# Mutations in a nanobody directed at a NIPSNAP domain-containing protein

The target was a NIPSNAP domain-containing protein.

Target sequence: MITCHLRYVIDPYKLAEFEEYARLWIPIVNRMGGTHHGYFLPSEGANNIAIALFSFPSLAAYEDYRTRMASDPECQAAFELDKHNRSIVSYERSFMRPVLG

Starting nanobody, numbered sequentially along the chain: EVQLVESGGRLVRTGGSLRLSCAASGRTDSIIFLGWFRQAPGKEREVVAAIYARNGKTWHADFVKGRFTISRDNAKNTVYLQMNSLKPEDTAVYYCAAWARTLSGNYESYWGQGTQVTVSS

Structure prediction before any mutation:
Amino acid sequence: MITCHLRYVIDPYKLAEFEEYARLWIPIVNRMGGTHHGYFLPSEGANNIAIALFSFPSLAAYEDYRTRMASDPECQAAFELDKHNRSIVSYERSFMRPVLG
Amino acid sequence: EVQLVESGGRLVRTGGSLRLSCAASGRTDSIIFLGWFRQAPGKEREVVAAIYARNGKTWHADFVKGRFTISRDNAKNTVYLQMNSLKPEDTAVYYCAAWARTLSGNYESYWGQGTQVTVSS
């Protein structure tokens, strides 16, 4: 089991748009072989940092997921929504060993 | 839940025009965005155009830019795809799709049955 940690720098004037983007991705990841642990948006503190966590059985499974994204119509629609809204400024992706309850 | 019904697909000549319609019913106020997709024989389904329900902003794939236009009539809950300057490579089944919030709070996609567009030489 490997967990992908995404740290987003987002436009603080577009938090609503980012939340809609996030809500699209949760079911997509779950359908495509992952387990989405959720998005975490600004509340107190920095107003422009969001976190997402999701897991796959292995890095090989994650790489397969990435390949399939390119041809998946729902993934393409989610990418096009992001291009339209421009809520994400940049991101960092890290892979971590999970310890879940 | 959301139901989508496409109409308007038919045979047209190269250079011709066609307008597709997609009527949405059910929980249409839960829709985040709607789009048109197409699938040609032996190819994967691809996105053609989309419209964001919240503000009406539109997006078009590069391969149809300047030829196809997505639009929406909110009063009728209907989305259109105006297709101009049609080419044989536009031949495909065209699907309407919507992304909407379910009653459980999750987001899901809903698809129509498709409408066939055939462009002859």

All structures and binding outcomes described here were computed from modeled complexes, not measured.

## Y52K/S109A

The first trial changed binder Y52 in CDR2 and S109 in CDR3, whose contacts were unknown because the starting design could not be placed reliably on the target. Per the model, Y52K/S109A probably lowered affinity. The variant's placement was also uncertain, offering no explanation, and both mutations were dropped.

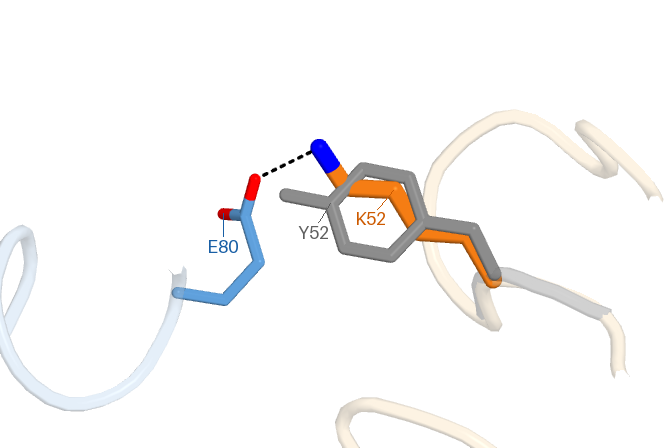
Y52K near target E80, with the earlier binder overlaid on the new pose (old side chain gray, new orange, target residues blue). These views use one predicted model apiece and draw its polar contacts as dashes; a bond that most other predictions lack is treated as absent in the text.

## Y107R

Binder Y107 in CDR3, likewise without assignable contacts, became arginine. The Y107R variant was predicted to bind less tightly than the starting design. No dependable pose emerged to suggest why, and tyrosine stayed.

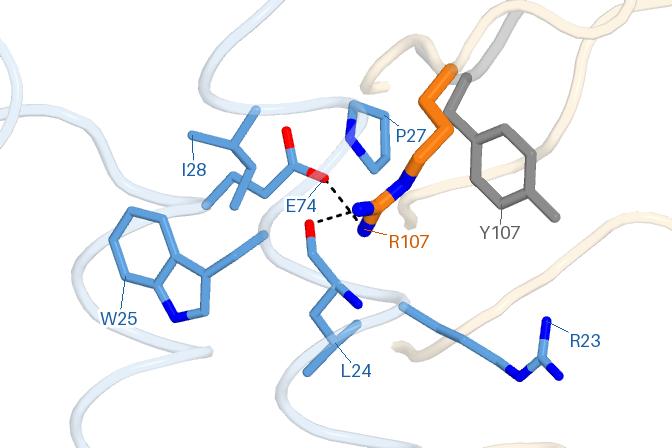
Y107R with target R23, L24, W25, P27, I28 and E74, the earlier binder overlaid on the new pose.

## T58S

Binder T58 in CDR2, its partners also undefined, lost a methyl group to become serine. In predicted binding, T58S had the advantage over the starting design and was carried forward. The complex now adopted a credible pose, although S58 made no persistent target contact. The effect may have been indirect, through the conformation of CDR2.

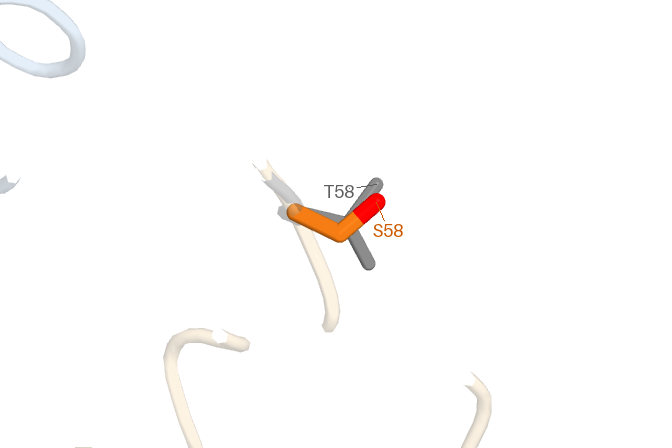
T58S, with no target residue near enough to be drawn.

## Y52K/E108L

Binder Y52, which hydrogen-bonded to target E20 and lay against E20 and L81, became lysine; E108 in CDR3, which had no lasting contact, became leucine. With Y52K/E108L, binding was expected to increase relative to the best design so far, and both were kept.

K52 formed a salt bridge with target E20, while L108 remained unengaged. Binder F37 and N106 gained contacts with target A77 and P27, respectively, and binder V47 left target Q76. Charge pairing was a plausible contributor, but neither mutation was isolated, and Y52K had fared worse alongside S109A in the starting design.

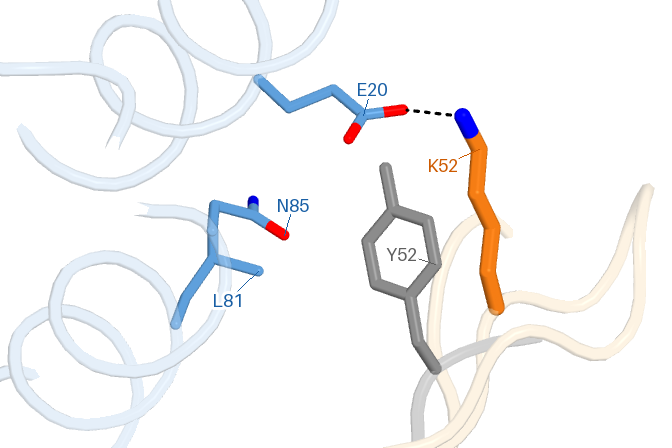
Y52K with target E20, L81 and N85.

## G105P

Binder G105 in CDR3, whose backbone hydrogen-bonded to target R23, became proline. Predicted affinity after G105P stood below that of the best design so far, so glycine remained. The hydrogen bond survived, leaving the decline unexplained by contacts; the proline ring may have strained the loop.

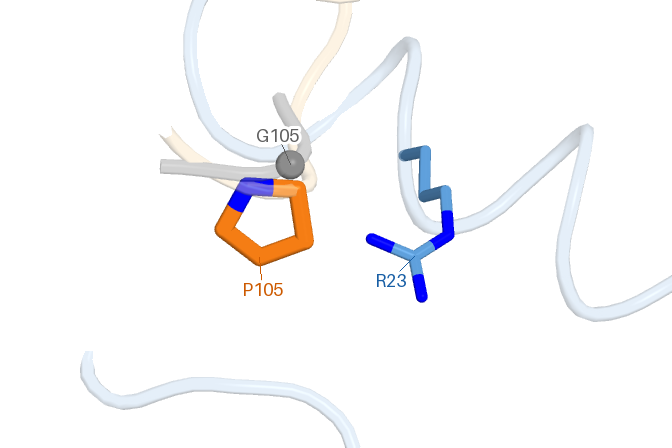
G105P with target R23.

## R101G/Y107E

In the binder's CDR3, R101 sat near the similarly charged target R23, and Y107 rested against target E20, R23 and L24. Per the model, R101G/Y107E probably lowered affinity greatly, and the pair was discarded. The variant had no reliable pose. Exchanging an aromatic ring for a carboxylate near target E20 could have cost packing and added repulsion, although this trial did not separate the mutations.

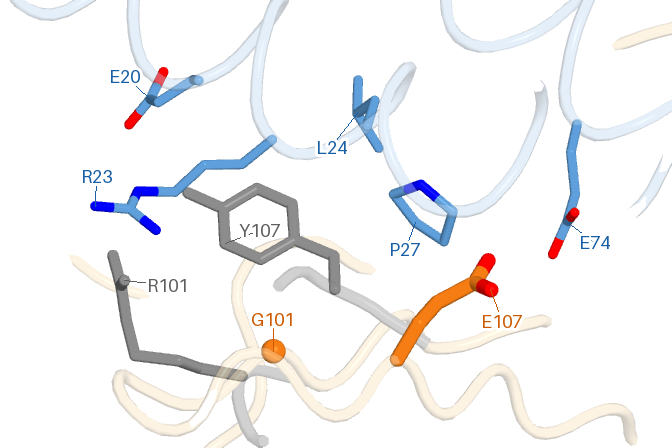
R101G/Y107E overlaid on the earlier pose, with target E20, R23, L24, P27 and E74.

## W59Q

Binder W59 in CDR2, which covered target E80, L81 and H84, became glutamine. The W59Q variant was predicted to bind far less tightly than the best design so far and was rejected. It could no longer be placed with confidence, suggesting that a smaller, polar amide could not replace the broad indole face on this helix.

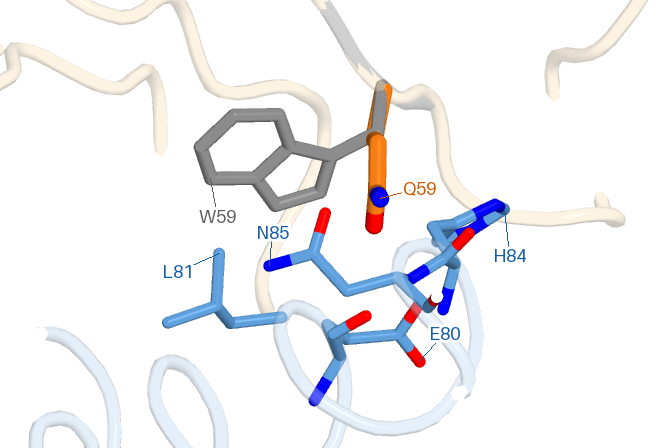
W59Q overlaid on the earlier pose, with target E80, L81, H84 and N85.

## W99Y

Binder W99 in CDR3, in contact with target L24, E74 and A77, became tyrosine. Against W99Y, the best design so far held a large advantage in predicted binding, and tryptophan stayed. The pose became uncertain. Aromatic character alone seemed insufficient, perhaps because the larger ring system was needed to span two helical segments.

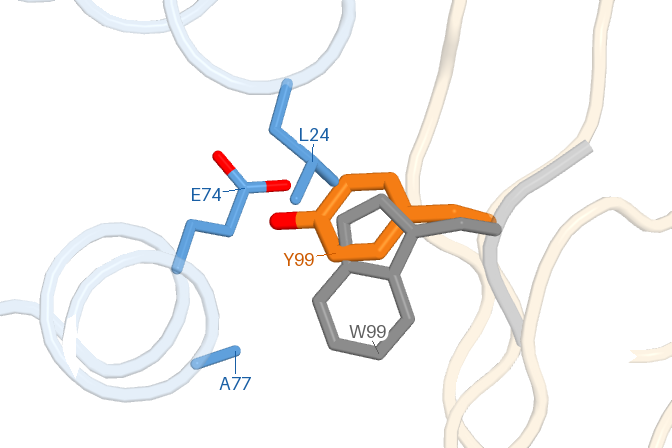
W99Y overlaid on the earlier pose, with target L24, E74 and A77.

## K52R

Binder K52, salt-bridged to target E20, became arginine. With K52R, binding was expected to decrease relative to the best design so far, and lysine was retained. Arginine made the same salt bridge, so the contacts did not explain the difference; its bulkier guanidinium group may have fitted less well.

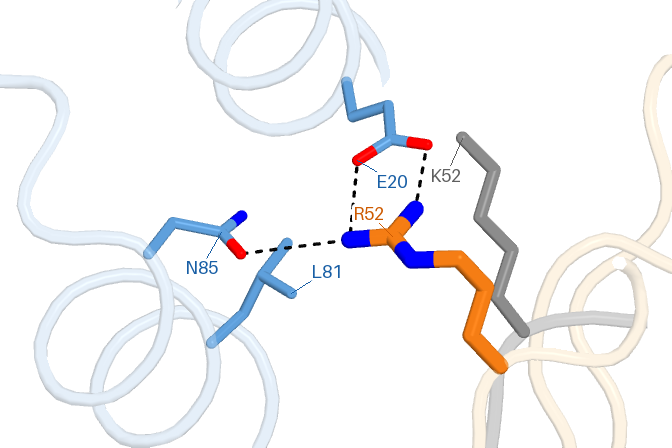
K52R with target E20, L81 and N85.

## N106Y/Y107R

This trial changed two CDR3 neighbors: N106, which touched target P27, and Y107, which lay against target E20, R23 and L24. Predicted affinity after N106Y/Y107R stood far above that of the best design so far, and both were adopted.

The positions roughly exchanged partners. Y106 settled against target E20 and R23, with a hydrogen bond between its backbone and that of R23. R107 met target P27 and formed a salt bridge with E74, despite approaching the positive R31. The backbone of binder L108 hydrogen-bonded to target E74, binder V47 reached target A77, and binder D62 neared the similarly charged target E80. Meanwhile, binder R45 left target P73, and binder W99 left target L24 and E74.

Because Y107R alone had been unfavorable in the starting design, arginine's value probably depended on its surroundings, possibly on a neighboring tyrosine taking over the aromatic role.

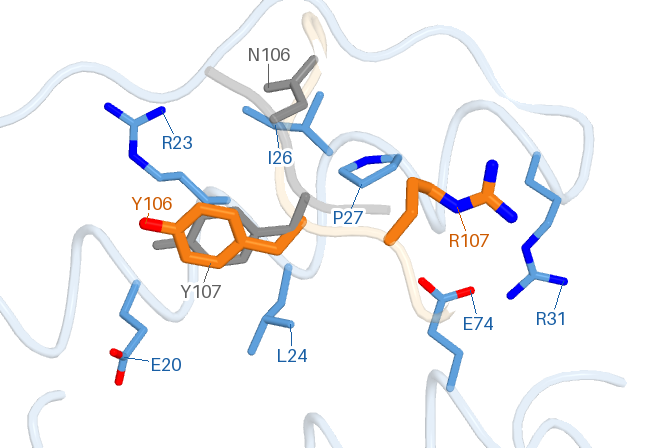
N106Y/Y107R with target E20, R23, L24, I26, P27, R31 and E74.

## Y106G

This mutation removed the side chain of binder Y106, the residue engaging target E20 and R23. Per the model, Y106G probably lowered affinity sharply, and tyrosine was kept. No trustworthy pose remained. The ring likely supplied important packing, and glycine's flexibility may also have loosened the backbone hydrogen bond.

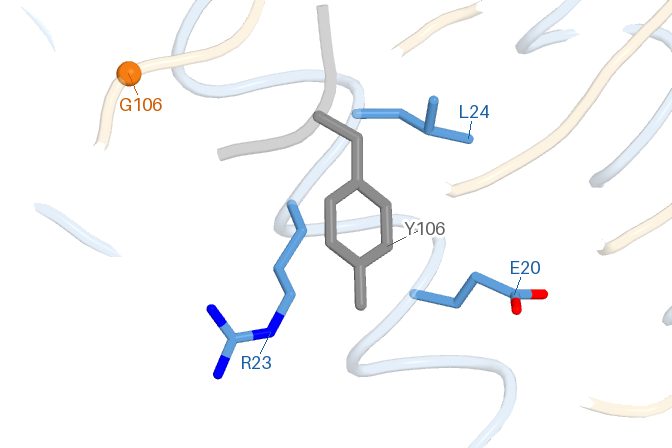
Y106G overlaid on the earlier pose, with target E20, R23 and L24.

## S104E

Binder S104 in CDR3, which only grazed target I26 and P27, became glutamate. The S104E variant was predicted to bind more tightly than the best design so far and replaced it. E104 lay against target P27 and hydrogen-bonded to N30, plausibly owing to its longer reach. Binder D62 also no longer sat close to target E80, which may have eased repulsion.

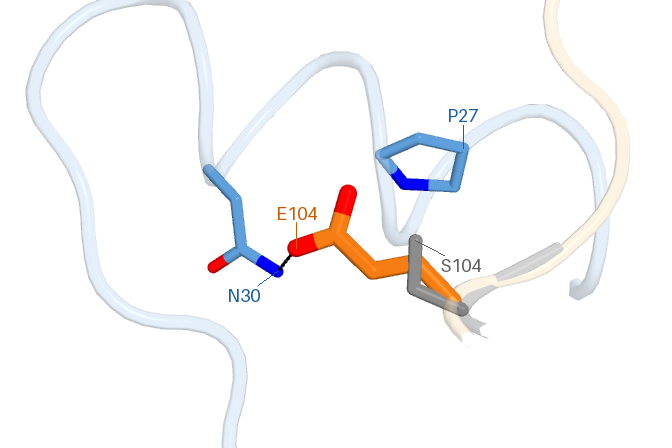
S104E with target P27 and N30.

## K57H/S58T

In the binder's CDR2, K57 brushed target E17, H84 and N85, and S58 made marginal contact with H84. Against K57H/S58T, the best design so far had a large advantage in predicted binding, and neither mutation was kept. H57 rested on target H84, while T58 still scarcely reached it, so the contacts did not account for the loss. Reversing the favorable T58S may have contributed, as may removing the lysine's charge.

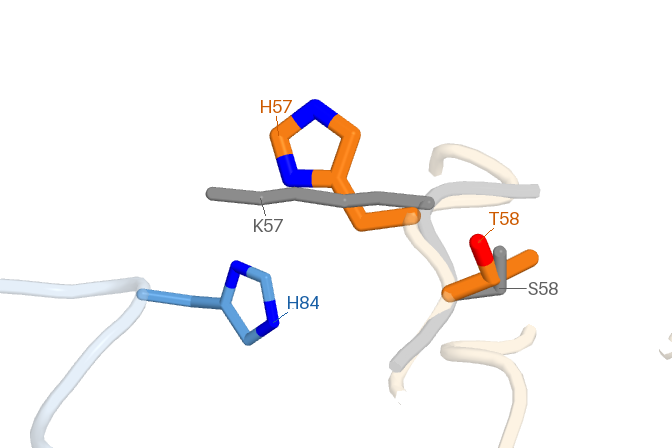
K57H/S58T with target H84, the earlier binder overlaid on the new pose.

## R101G

Binder R101, still near the positive target R23, was now mutated alone. With R101G, binding was expected to stay about level with the best design so far, which remained unchanged. G101 had no stable target contact, binder Y106 gained target L24, and binder D62 again approached target E80. The arginine appeared dispensable, pointing to Y107E as the likelier cause of the loss with R101G/Y107E, albeit in a different background.

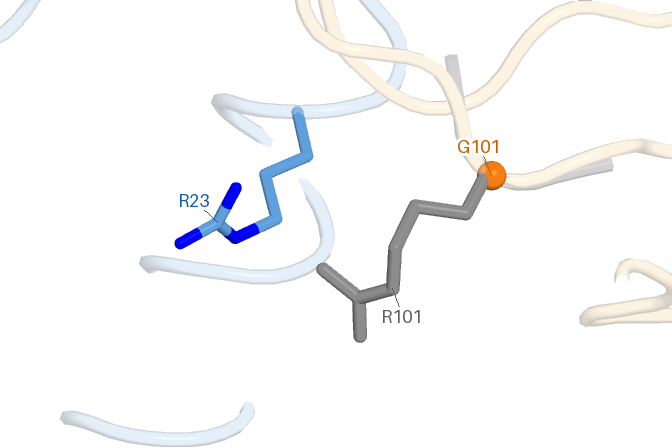
R101G with target R23.

## F33M/E104K

Binder F33 in CDR1 lay against target E20 and L24, while binder E104 engaged target P27 and N30. Predicted affinity after F33M/E104K stood below that of the best design so far, and the pair was dropped. M33 made no consistent contact, and K104 merely skimmed target I26 and P27, without the N30 hydrogen bond. Although binder Y106 gained target L24, either loss could have explained the decline.

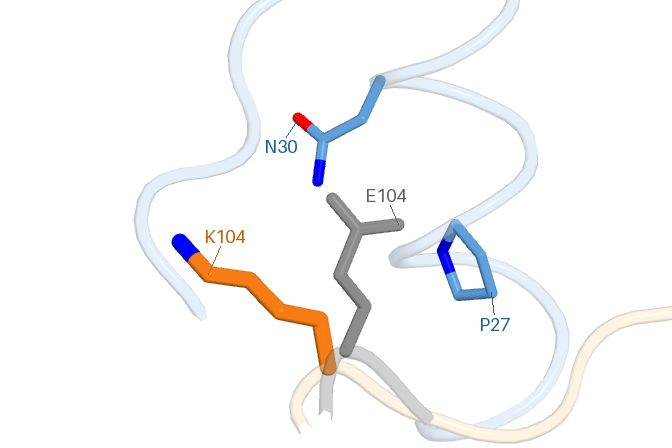
E104K with target P27 and N30.

## F33M/R107Y

Binder F33, on target E20 and L24, was changed together with R107, which now touched target P27 near R31 without its earlier salt bridge. Per the model, F33M/R107Y probably lowered affinity greatly, and it was rejected.

The pose shifted: M33 touched only target L24, and Y107 returned to target E20, R23 and L24. Binder F37 and V47 lost target A77, and binder E104 lost its bond to target N30. In exchange, binder R45 and V47 made backbone hydrogen bonds to target Q76, and binder W99 regained target L24. The adjacent tyrosines may have competed for one site, although R107Y was not tested alone.

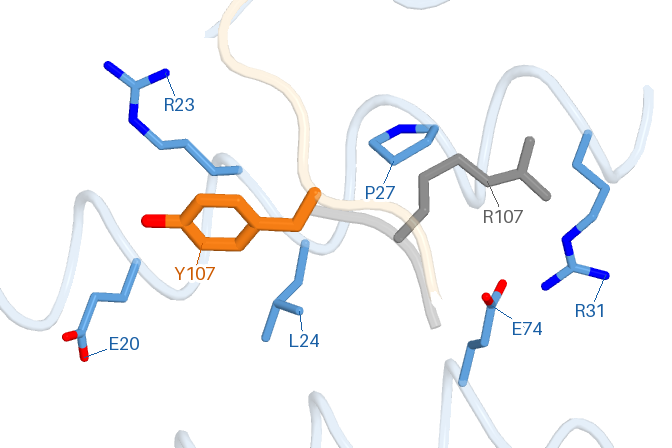
R107Y with target E20, R23, L24, P27, R31 and E74.

## Y52K/T58S/S104E/N106Y/Y107R/E108L

The best design overall combined these six mutations. It had a confidently modeled interface and was predicted to bind far more tightly than the starting nanobody.

Final sequence: EVQLVESGGRLVRTGGSLRLSCAASGRTDSIIFLGWFRQAPGKEREVVAAIKARNGKSWHADFVKGRFTISRDNAKNTVYLQMNSLKPEDTAVYYCAAWARTLEGYRLSYWGQGTQVTVSS

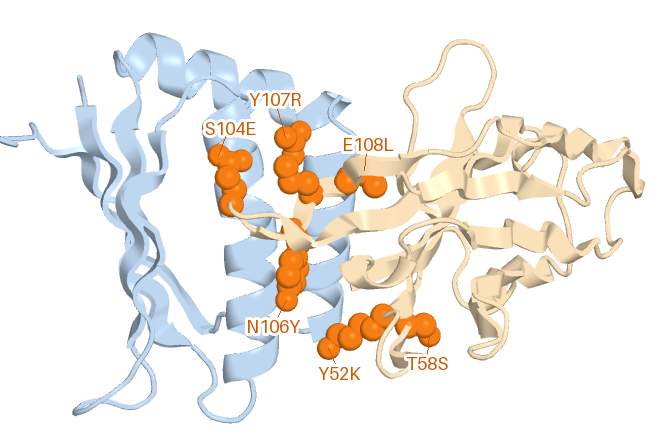
The final complex, with the target pale blue, the binder pale orange and the mutated side chains as orange spheres.

On this helical surface, the predictions favored aromatic packing supported by well-placed polar groups. Around target E20, R23 and L24, they favored binder F33 and Y106, with lysine rather than arginine at 52 to pair with E20. Around target P27 and N30, they favored a hydrogen-bonding glutamate at binder position 104 and, alongside Y106, arginine at 107. Along target P73 to H84, they favored tryptophan at binder positions 59 and 99. Binder F37, V47, L108 and W111 added packing there, and binder D62 formed a salt bridge with target K83, though these contributions were not tested individually.

The predictions argued against shrinking the aromatic residues at binder positions 59, 99 and 106, placing proline at 105, or restoring threonine at 58. On the less direct evidence of paired mutations, they also disfavored methionine at 33, lysine at 104, and either glutamate or a second tyrosine at 107.